# Mutational analysis of a minibinder against Kribbella EspC

The target was the excreted virulence factor EspC (Type VII ESX diderm) from Kribbella, or possibly one domain of it: MTEASQPTGDLDVEAVIQELTEIGKAGKYLDGGPGEARARELGGQLDTHGGVQGMRAALAQVASRLPDPGAARELEYAWDGIGSWLG

The starting design was an 88-residue minibinder: SGESKEERIKDLEILKEAAKELEGEDAQIVANLVEKWIEMLKKGEDSKEKMAEFWDALTPEQRKALFKAFKVLKKQGKLAVAKKILAQ

In silico complex, binder last:
């Protein structure tokens, strides 16, 4: 699939934000399984595309779309260890 | 769920106790955060807006120490406590 080989410079950041939002609405950021794994994979794509600033900007957009701040904080915790996310 | 101020304080005390397993400055960082958080709860400064300000003010070093303490909780089978703290 051509989309799977897309360079990170062409990342569809809005699609990433939307998918993260759907995982969060489903309550799956810290499921110890596919939701957590996918959230971390998407965090890695954001890191490759725009570094920690790109991840922070995306988190802010996801947080604005989630029903409560606890879900966004779970995402913040799930991204621990990706790039320079927390230093 | 256990959302009373007393239950929230108990969960924060559990986090502070778990943080004692951490190395370096991390245990003290978490203890200081927990004490500030408990003070906020006792003063009624726990609105959605006040809690967002508290979370937003955490430095990367403070977030990292806090998340290490959550990993200790997870190893103890207490991930639910960490999730309740994250939800505040």
């Amino acid at each position: 699939m051509t989309e799977a080989s897309q360079p990170t410079g062409d990342l569809d950041v809005e699609a990433v934000i939307q998918e993260l939002t759907e995982i969060g609405k489903a309550g799956k950021y810290l499921d110890g399984g596919p939701g957590e794994a996918r959230a971390r994979e998407l965090g890695g794509q954001l890191d490759t595309h725009g570094g920690v600033q790109g991840m922070r900007a995306a988190l802010a957009q996801v947080a604005s779309r989630l029903p409560d701040p606890g879900a966004a904080r779970e995402l913040e915790y799930a991204w621990d260890g990706i790039g320079s996310w927390l230093g | 769920s256990g959302e009373s101020k007393e239950e929230r304080i108990k969960d924060l005390e559990i986090l502070k106790e778990a943080a004692k397993e951490l190395e370096g400055e991390d245990a003290q960082i978490v203890a200081n955060l927990v004490e500030k958080w408990i003070e906020m709860l006792k003063k009624g400064e726990d609105s959605k807006e006040k809690m967002a300000e508290f979370w937003d003010a955490l430095t990367p070093e403070q977030r990292k120490a806090l998340f290490k303490a959550f990993k200790v909780l997870k190893k103890q089978g207490k991930l639910a406590v960490a999730k309740k703290i994250l939800a505040q």

The site centred on a target helix bearing Arg73, Glu74, Glu76 and Tyr77, flanked by loop residues Leu30, Asp80 and Leu86. The binder faced it with helices 3, 4 and 5. All structures and outcomes were predicted computationally rather than measured, and real binding may differ.

## Round 1

The mutations p.Trp55Gln, p.Phe70Leu, p.Leu86Gln and p.Ala87Gln were combined. Binder Trp55 and Leu86 had rested against target Arg73, and binder Phe70 against target Tyr77; the alanine was peripheral.

The result was a large predicted loss. The binder shifted to another pose, with its Gln86 beside target Val52, Ser84 and Leu86. Replacing several large hydrophobic side chains probably removed what held the original orientation.

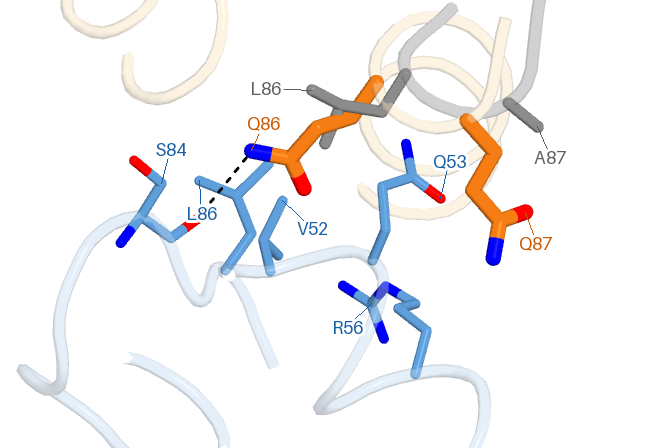
Mutations p.Leu86Gln and p.Ala87Gln (old side chains gray, new orange) near target Val52, Gln53, Arg56, Ser84 and Leu86 (blue), with the old binder overlaid on the new pose. Each close-up shows one of several predicted models, with close polar atoms joined by dashes; a bond that most other predictions lack is treated as absent in the text.

## Round 2

This round introduced p.Arg63Lys, p.Phe70Met, p.Lys71Leu and p.Leu86Tyr. Binder Arg63 and Lys71 had formed salt bridges with target Glu76 and Asp80, respectively. Binder Phe70 and Lys71 had covered target Tyr77, and binder Leu86 had met target Arg73 and Glu74.

A predicted loss followed. Binder Lys63 kept its bridge and Tyr86 also reached target Leu30 and Tyr77, but binder Met70 and Leu71 only grazed that tyrosine. The added contacts apparently failed to offset looser packing along helix 4.

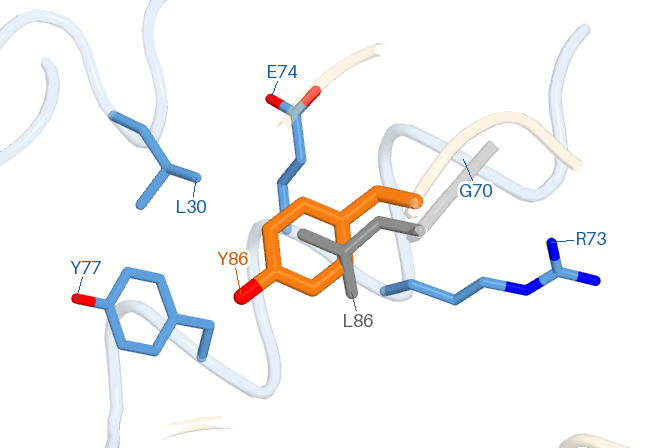
Mutation p.Leu86Tyr with target Leu30, Arg73, Glu74 and Tyr77.

## Round 3

The substitutions p.Ile14Ala, p.Gly24Lys and p.Asp56Glu replaced residues without persistent target contacts. The prediction was essentially unchanged. The new side chains also stayed clear of the target, which probably explains their tolerance.

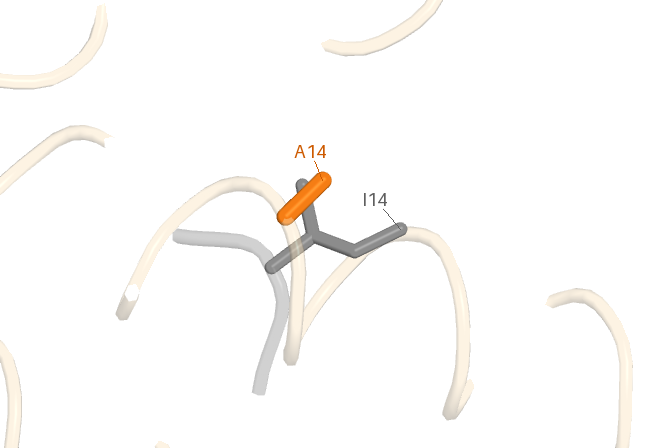
Mutation p.Ile14Ala, with no target residue nearby.

## Round 4

Next came p.Trp55Glu, p.Phe67Ile, p.Lys71Tyr and p.Leu79Phe. Binder Phe67 had sat among target Glu76, Tyr77, Asp80 and Leu86. The tryptophan had touched target Arg73, the lysine target Tyr77 and Asp80, and the leucine, faintly, target Leu30.

Together they caused a large predicted loss. The binder could not be placed reliably, so no new contacts could be read; removing two interface aromatics was a plausible cause.

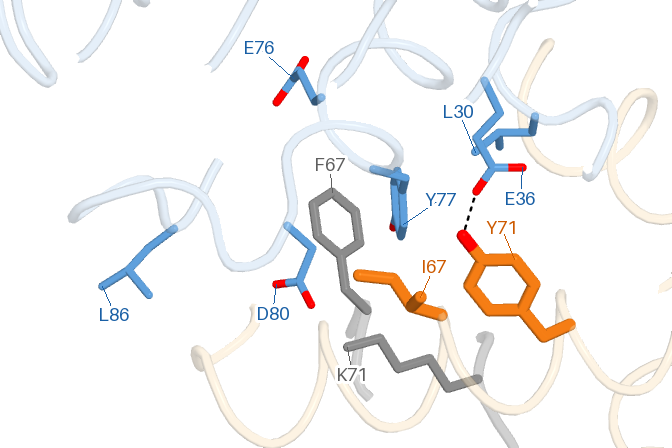
Mutations p.Phe67Ile and p.Lys71Tyr with target Glu76, Tyr77, Asp80 and Leu86.

## Round 5

Here p.Trp55Gln was tested alone, removing the indole ring that lay against target Arg73. It produced a large predicted loss. Binder Gln55 still touched the arginine and hydrogen-bonded to it, while binder Lys71 stopped packing against target Tyr77. A broad aromatic face, which can stack on arginine's flat cationic group, seemed to matter more than a hydrogen bond.

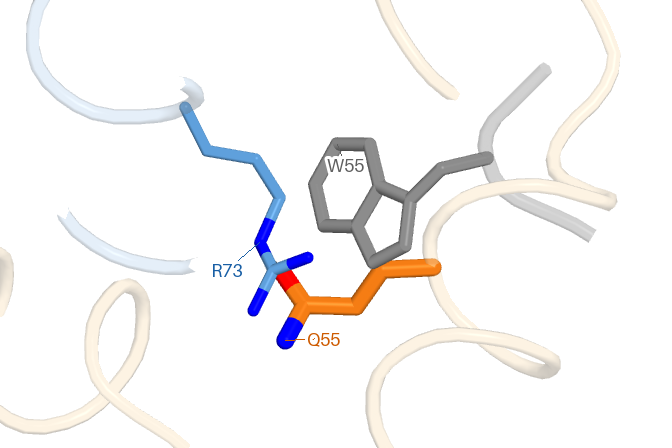
Mutation p.Trp55Gln with target Arg73.

## Round 6

The variant carried p.Phe67Val, p.Lys71Gly and p.Leu86Ser. Binder Phe67 and Lys71 had both engaged target Tyr77 and Asp80, and binder Leu86 target Arg73 and Glu74.

The predicted loss was large, and no dependable binding orientation emerged. The smaller side chains probably buried less surface, and glycine may have destabilized helix 4.

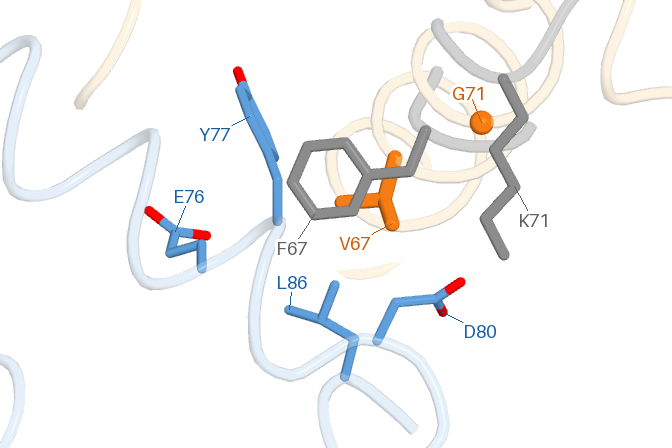
Mutations p.Phe67Val and p.Lys71Gly with target Glu76, Tyr77, Asp80 and Leu86.

## Round 7

Still on the starting design, p.Pro60Asp replaced a helix 4 proline that brushed target Leu86. It gave a large predicted gain, and the variant became the working design.

Binder Asp60 formed a salt bridge with target Arg56 and settled against target Leu86. Elsewhere, binder Lys48 paired with target Asp68. The carboxylate likely helped by engaging a previously unused positive charge.

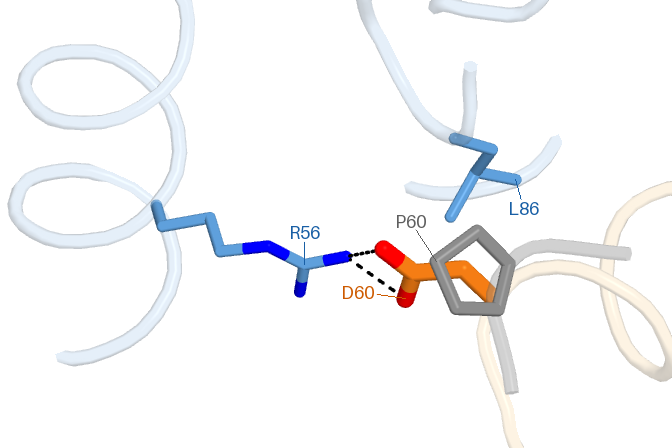
Mutation p.Pro60Asp with target Arg56 and Leu86.

## Round 8

Helix 5 received p.Leu79Lys, p.Ala80Ser, p.Lys84Glu and p.Leu86Phe. Of the original residues, only Leu86 had substantial contacts, with target Arg73 and Glu74.

This set brought a predicted loss. Binder Phe86 extended to target Leu30 and Tyr77, while binder Lys79 remained marginal. Binder Lys83 let go of target Leu30, and binder Lys48 of target Asp68. The bulkier ring may have disturbed the fit, although it was not tested alone.

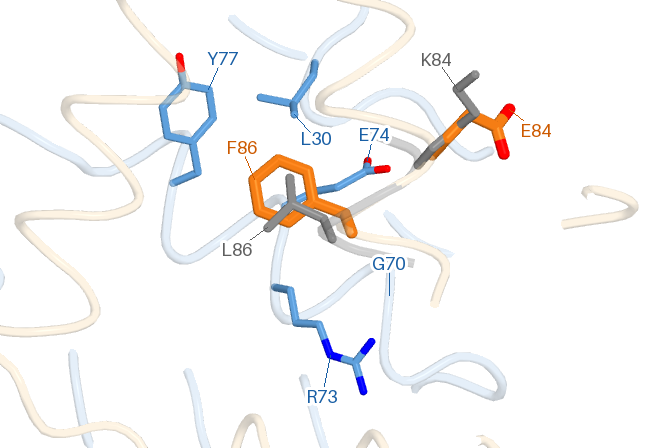
Mutations p.Leu86Phe and p.Lys84Glu with target Leu30, Arg73, Glu74 and Tyr77.

## Round 9

The mutation p.Glu21Lys reversed a charge on helix 1, outside the interface. Neither gain nor loss was predicted, presumably because the lysine also found no target partner.

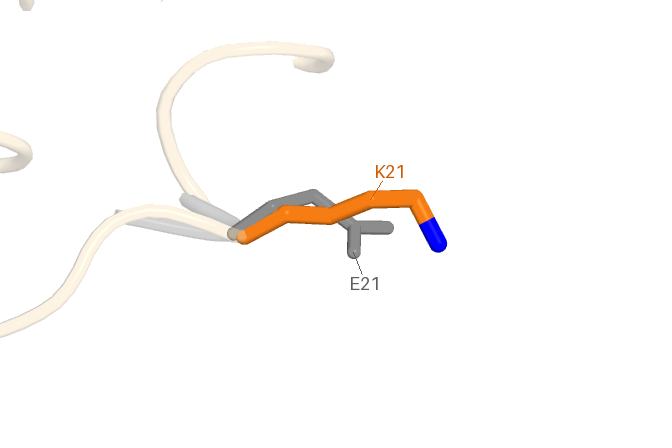
Mutation p.Glu21Lys, with no target residue nearby.

## Round 10

This round combined p.Lys48Asn, p.Trp55Glu, p.Arg63Trp and p.Leu86Tyr. Binder Lys48 and Arg63 had paired with target Asp68 and Glu76, while binder Trp55 and Leu86 had both touched target Arg73.

A large predicted loss resulted, leaving the binder's position uncertain. Removing two charge pairs along with the tryptophan at position 55 probably left too little to anchor it.

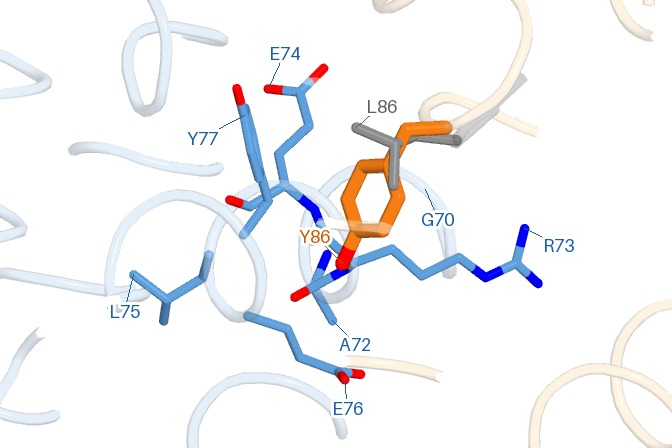
Mutation p.Leu86Tyr, overlaid on the earlier design's pose, with target Arg73, Glu74, Glu76 and Tyr77.

## Round 11

The mutations were p.Lys5Val, p.Met51Ile and p.Ala82Ile. Binder Met51 had grazed target Arg73, and the other two had no lasting contacts.

A predicted gain followed, and all three were carried forward. Binder Ile82 now lay against target Tyr77, whereas Val5 and Ile51 of the binder added no contacts. Binder Trp55 also packed against target Glu76, and binder Lys74 bridged to target Glu36. Fuller hydrophobic cover of the tyrosine was a plausible cause, but no mutation was isolated.

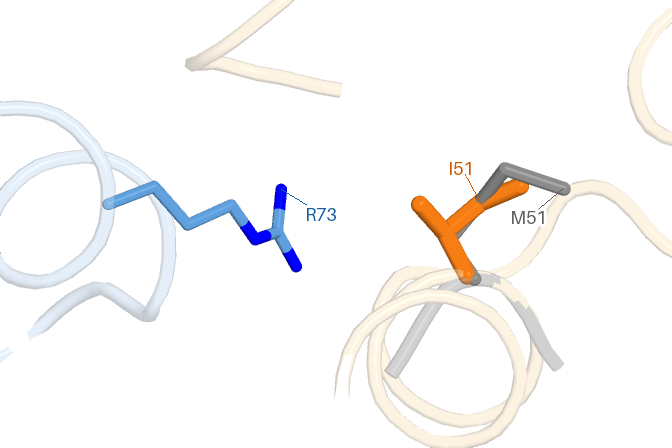
Mutation p.Met51Ile with target Arg73.

## Round 12

The single mutation p.Lys74Glu replaced the lysine paired with target Glu36. The prediction stayed about level, and the working design was retained. Binder Glu74 touched and hydrogen-bonded to target Tyr77, while binder Lys71 lost its bridge to target Asp80. These exchanges may have cancelled out.

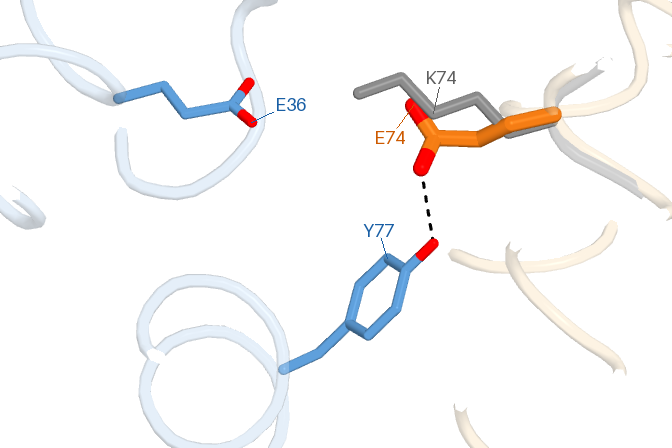
Mutation p.Lys74Glu with target Glu36 and Tyr77.

## Round 13

The next set comprised p.Asp26Glu, p.Ala52Lys, p.Asp60Pro and p.Phe70Leu. Binder Asp60 had paired with target Arg56, and binder Phe70 had covered target Tyr77; the others made little or no contact.

The outcome was a large predicted loss. Binder Leu70 still met the tyrosine and Lys52 reached target Pro69, but the restored proline made no stable contact. Given round 7, losing the bridge to target Arg56 was the likeliest cause.

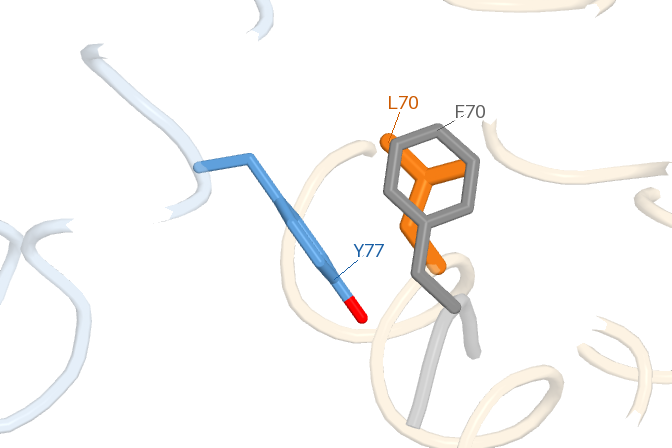
Mutation p.Phe70Leu with target Tyr77.

## Round 14

This variant contained p.Ile51Glu, p.Ala52Gln, p.Arg63His and p.Phe67Ile. The first two positions had skimmed target Arg73, binder Arg63 had bridged to target Glu76, and binder Phe67 had nestled among target Glu76, Tyr77, Asp80 and Leu86.

It suffered a large predicted loss. Binder Gln52 and His63 hydrogen-bonded to target Arg73 and Tyr77, respectively. However, binder positions 55, 63 and 67 all lost hold of target Glu76, and the bridge to target Arg56 broke, which probably outweighed the new bonds.

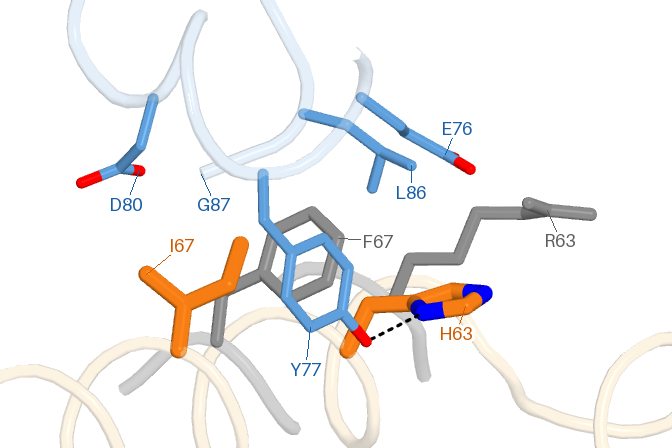
Mutations p.Phe67Ile and p.Arg63His with target Glu76, Tyr77, Asp80 and Leu86.

## Round 15

In helix 3, p.Ala52Thr replaced an alanine that lightly touched target Arg73. No appreciable change was predicted, and the mutation was not kept. The threonine hydrogen-bonded to that arginine, perhaps merely replacing a bond to water.

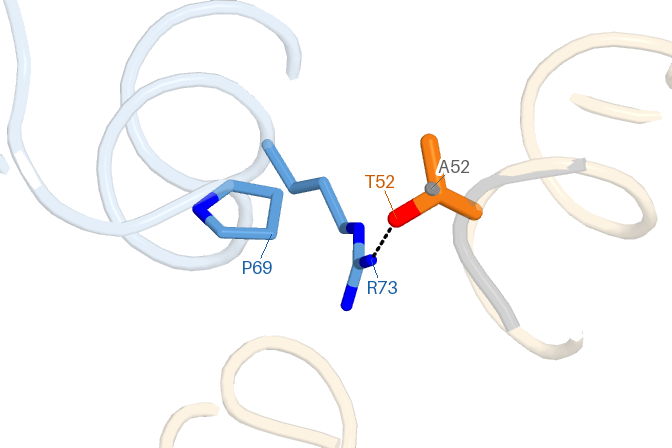
Mutation p.Ala52Thr with target Pro69 and Arg73.

## Round 16

The round joined p.Arg63Lys, p.Leu66Ile, p.Lys74Glu and p.Leu79Lys. Binder Arg63 and Lys74 had paired with target Glu76 and Glu36. Binder Leu79 had brushed target Leu30, and binder Leu66 had no regular contact.

The combination yielded a predicted gain and became the working design. Binder Lys63 preserved its bridge, Ile66 stayed off the interface, and Glu74 hydrogen-bonded to target Tyr77. Binder Lys79 took over the bridge to target Glu36 and engaged target Leu30 through packing and a bond to its backbone.

Since p.Lys74Glu alone was neutral and p.Leu79Lys had appeared in a losing set, the two may have cooperated, although the individual contributions were unresolved.

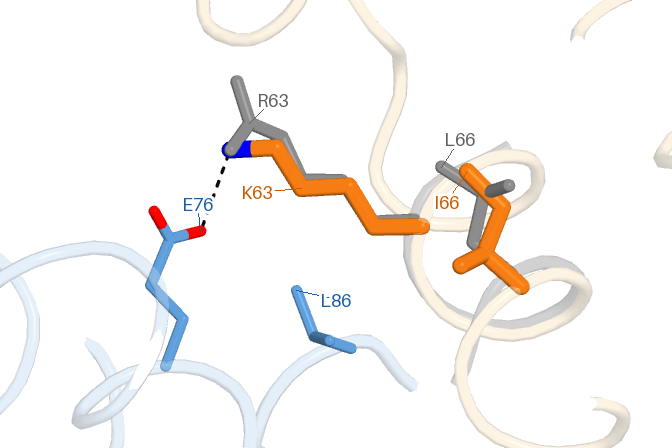
Mutations p.Arg63Lys and p.Leu66Ile with target Glu76 and Leu86.

## Round 17

The mutation p.Lys71Leu replaced a lysine that rested on target Tyr77 but no longer paired with target Asp80. The predicted effect was neutral, and the lysine was retained. Leucine made the same contact, suggesting that an aliphatic surface sufficed here.

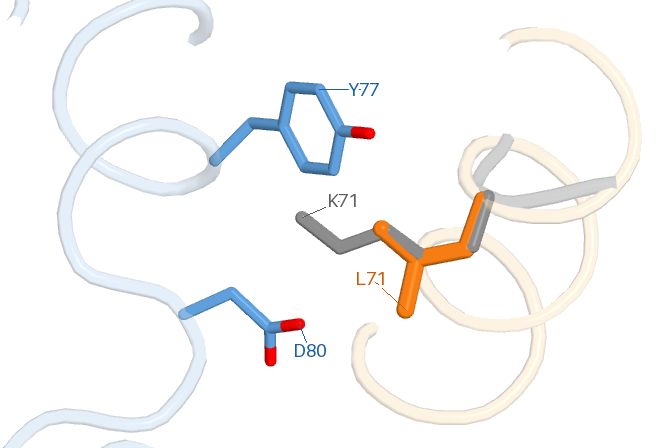
Mutation p.Lys71Leu with target Tyr77 and Asp80.

## Round 18

The mutations p.Ala52Met, p.Trp55Lys, p.Asp60Val and p.Lys64Met were made together. Binder Trp55 had engaged target Arg73 and Glu76, and binder Asp60 and Lys64 had bridged to target Arg56 and Asp80; the alanine was marginal.

A large predicted loss ensued. Binder Met52 reached target Pro69, but both bridges vanished and binder Lys55 placed a positive charge beside target Arg73. Lost pairing and added repulsion probably both contributed.

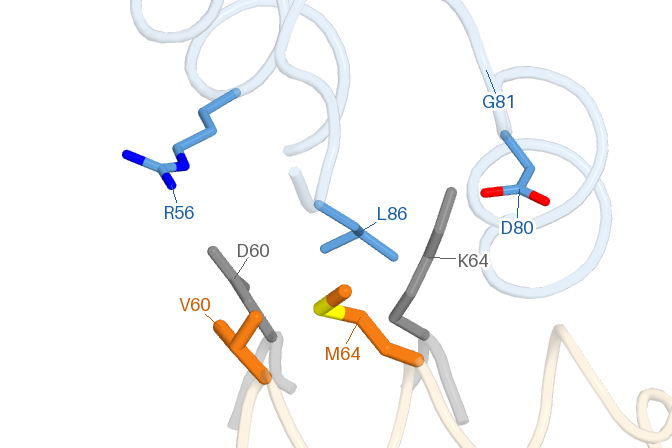
Mutations p.Lys64Met and p.Asp60Val with target Arg56, Asp80, Gly81 and Leu86.

## Final design and target preferences

The best design came from round 16 and represented a large predicted gain over the start: SGESVEERIKDLEILKEAAKELEGEDAQIVANLVEKWIEMLKKGEDSKEKIAEFWDALTDEQKKAIFKAFKVLEKQGKKAVIKKILAQ

It carried p.Lys5Val, p.Met51Ile, p.Pro60Asp, p.Arg63Lys, p.Leu66Ile, p.Lys74Glu, p.Leu79Lys and p.Ala82Ile, and its interface was modelled with confidence.

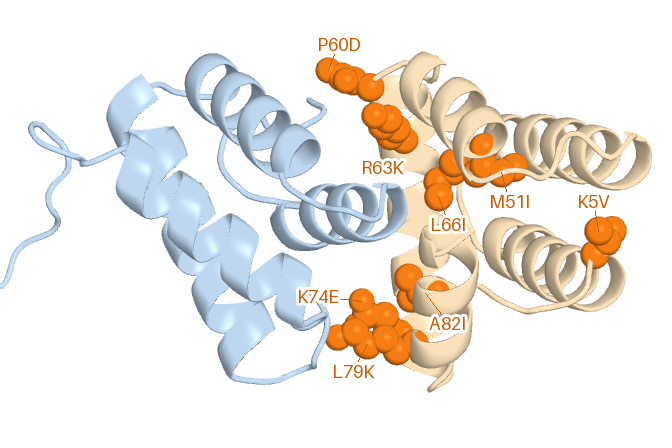
The final complex, with the target pale blue, the binder pale orange and side chains differing from the start as orange spheres.

The predictions favored a hydrophobic centre ringed by complementary charges. Single mutations gave the firmest support to tryptophan at binder position 55, against target Arg73, and aspartate at binder position 60, opposite target Arg56. Combined mutations suggested keeping binder Phe67, Phe70, Ile82 and Leu86 around target Tyr77. At the rim, the favored design placed lysines at binder positions 48, 63, 64 and 79 opposite target Asp68, Glu76, Asp80 and Glu36, respectively. Binder positions 71 and 74 tolerated some change.

The predictions disfavored glutamine or charged residues at binder position 55 and loss of the acid at 60. Sets that shrank the binder's Phe67 or Phe70, or made its Leu86 polar or aromatic, also fared worse. Extra hydrogen bonds did not compensate for lost aromatic packing.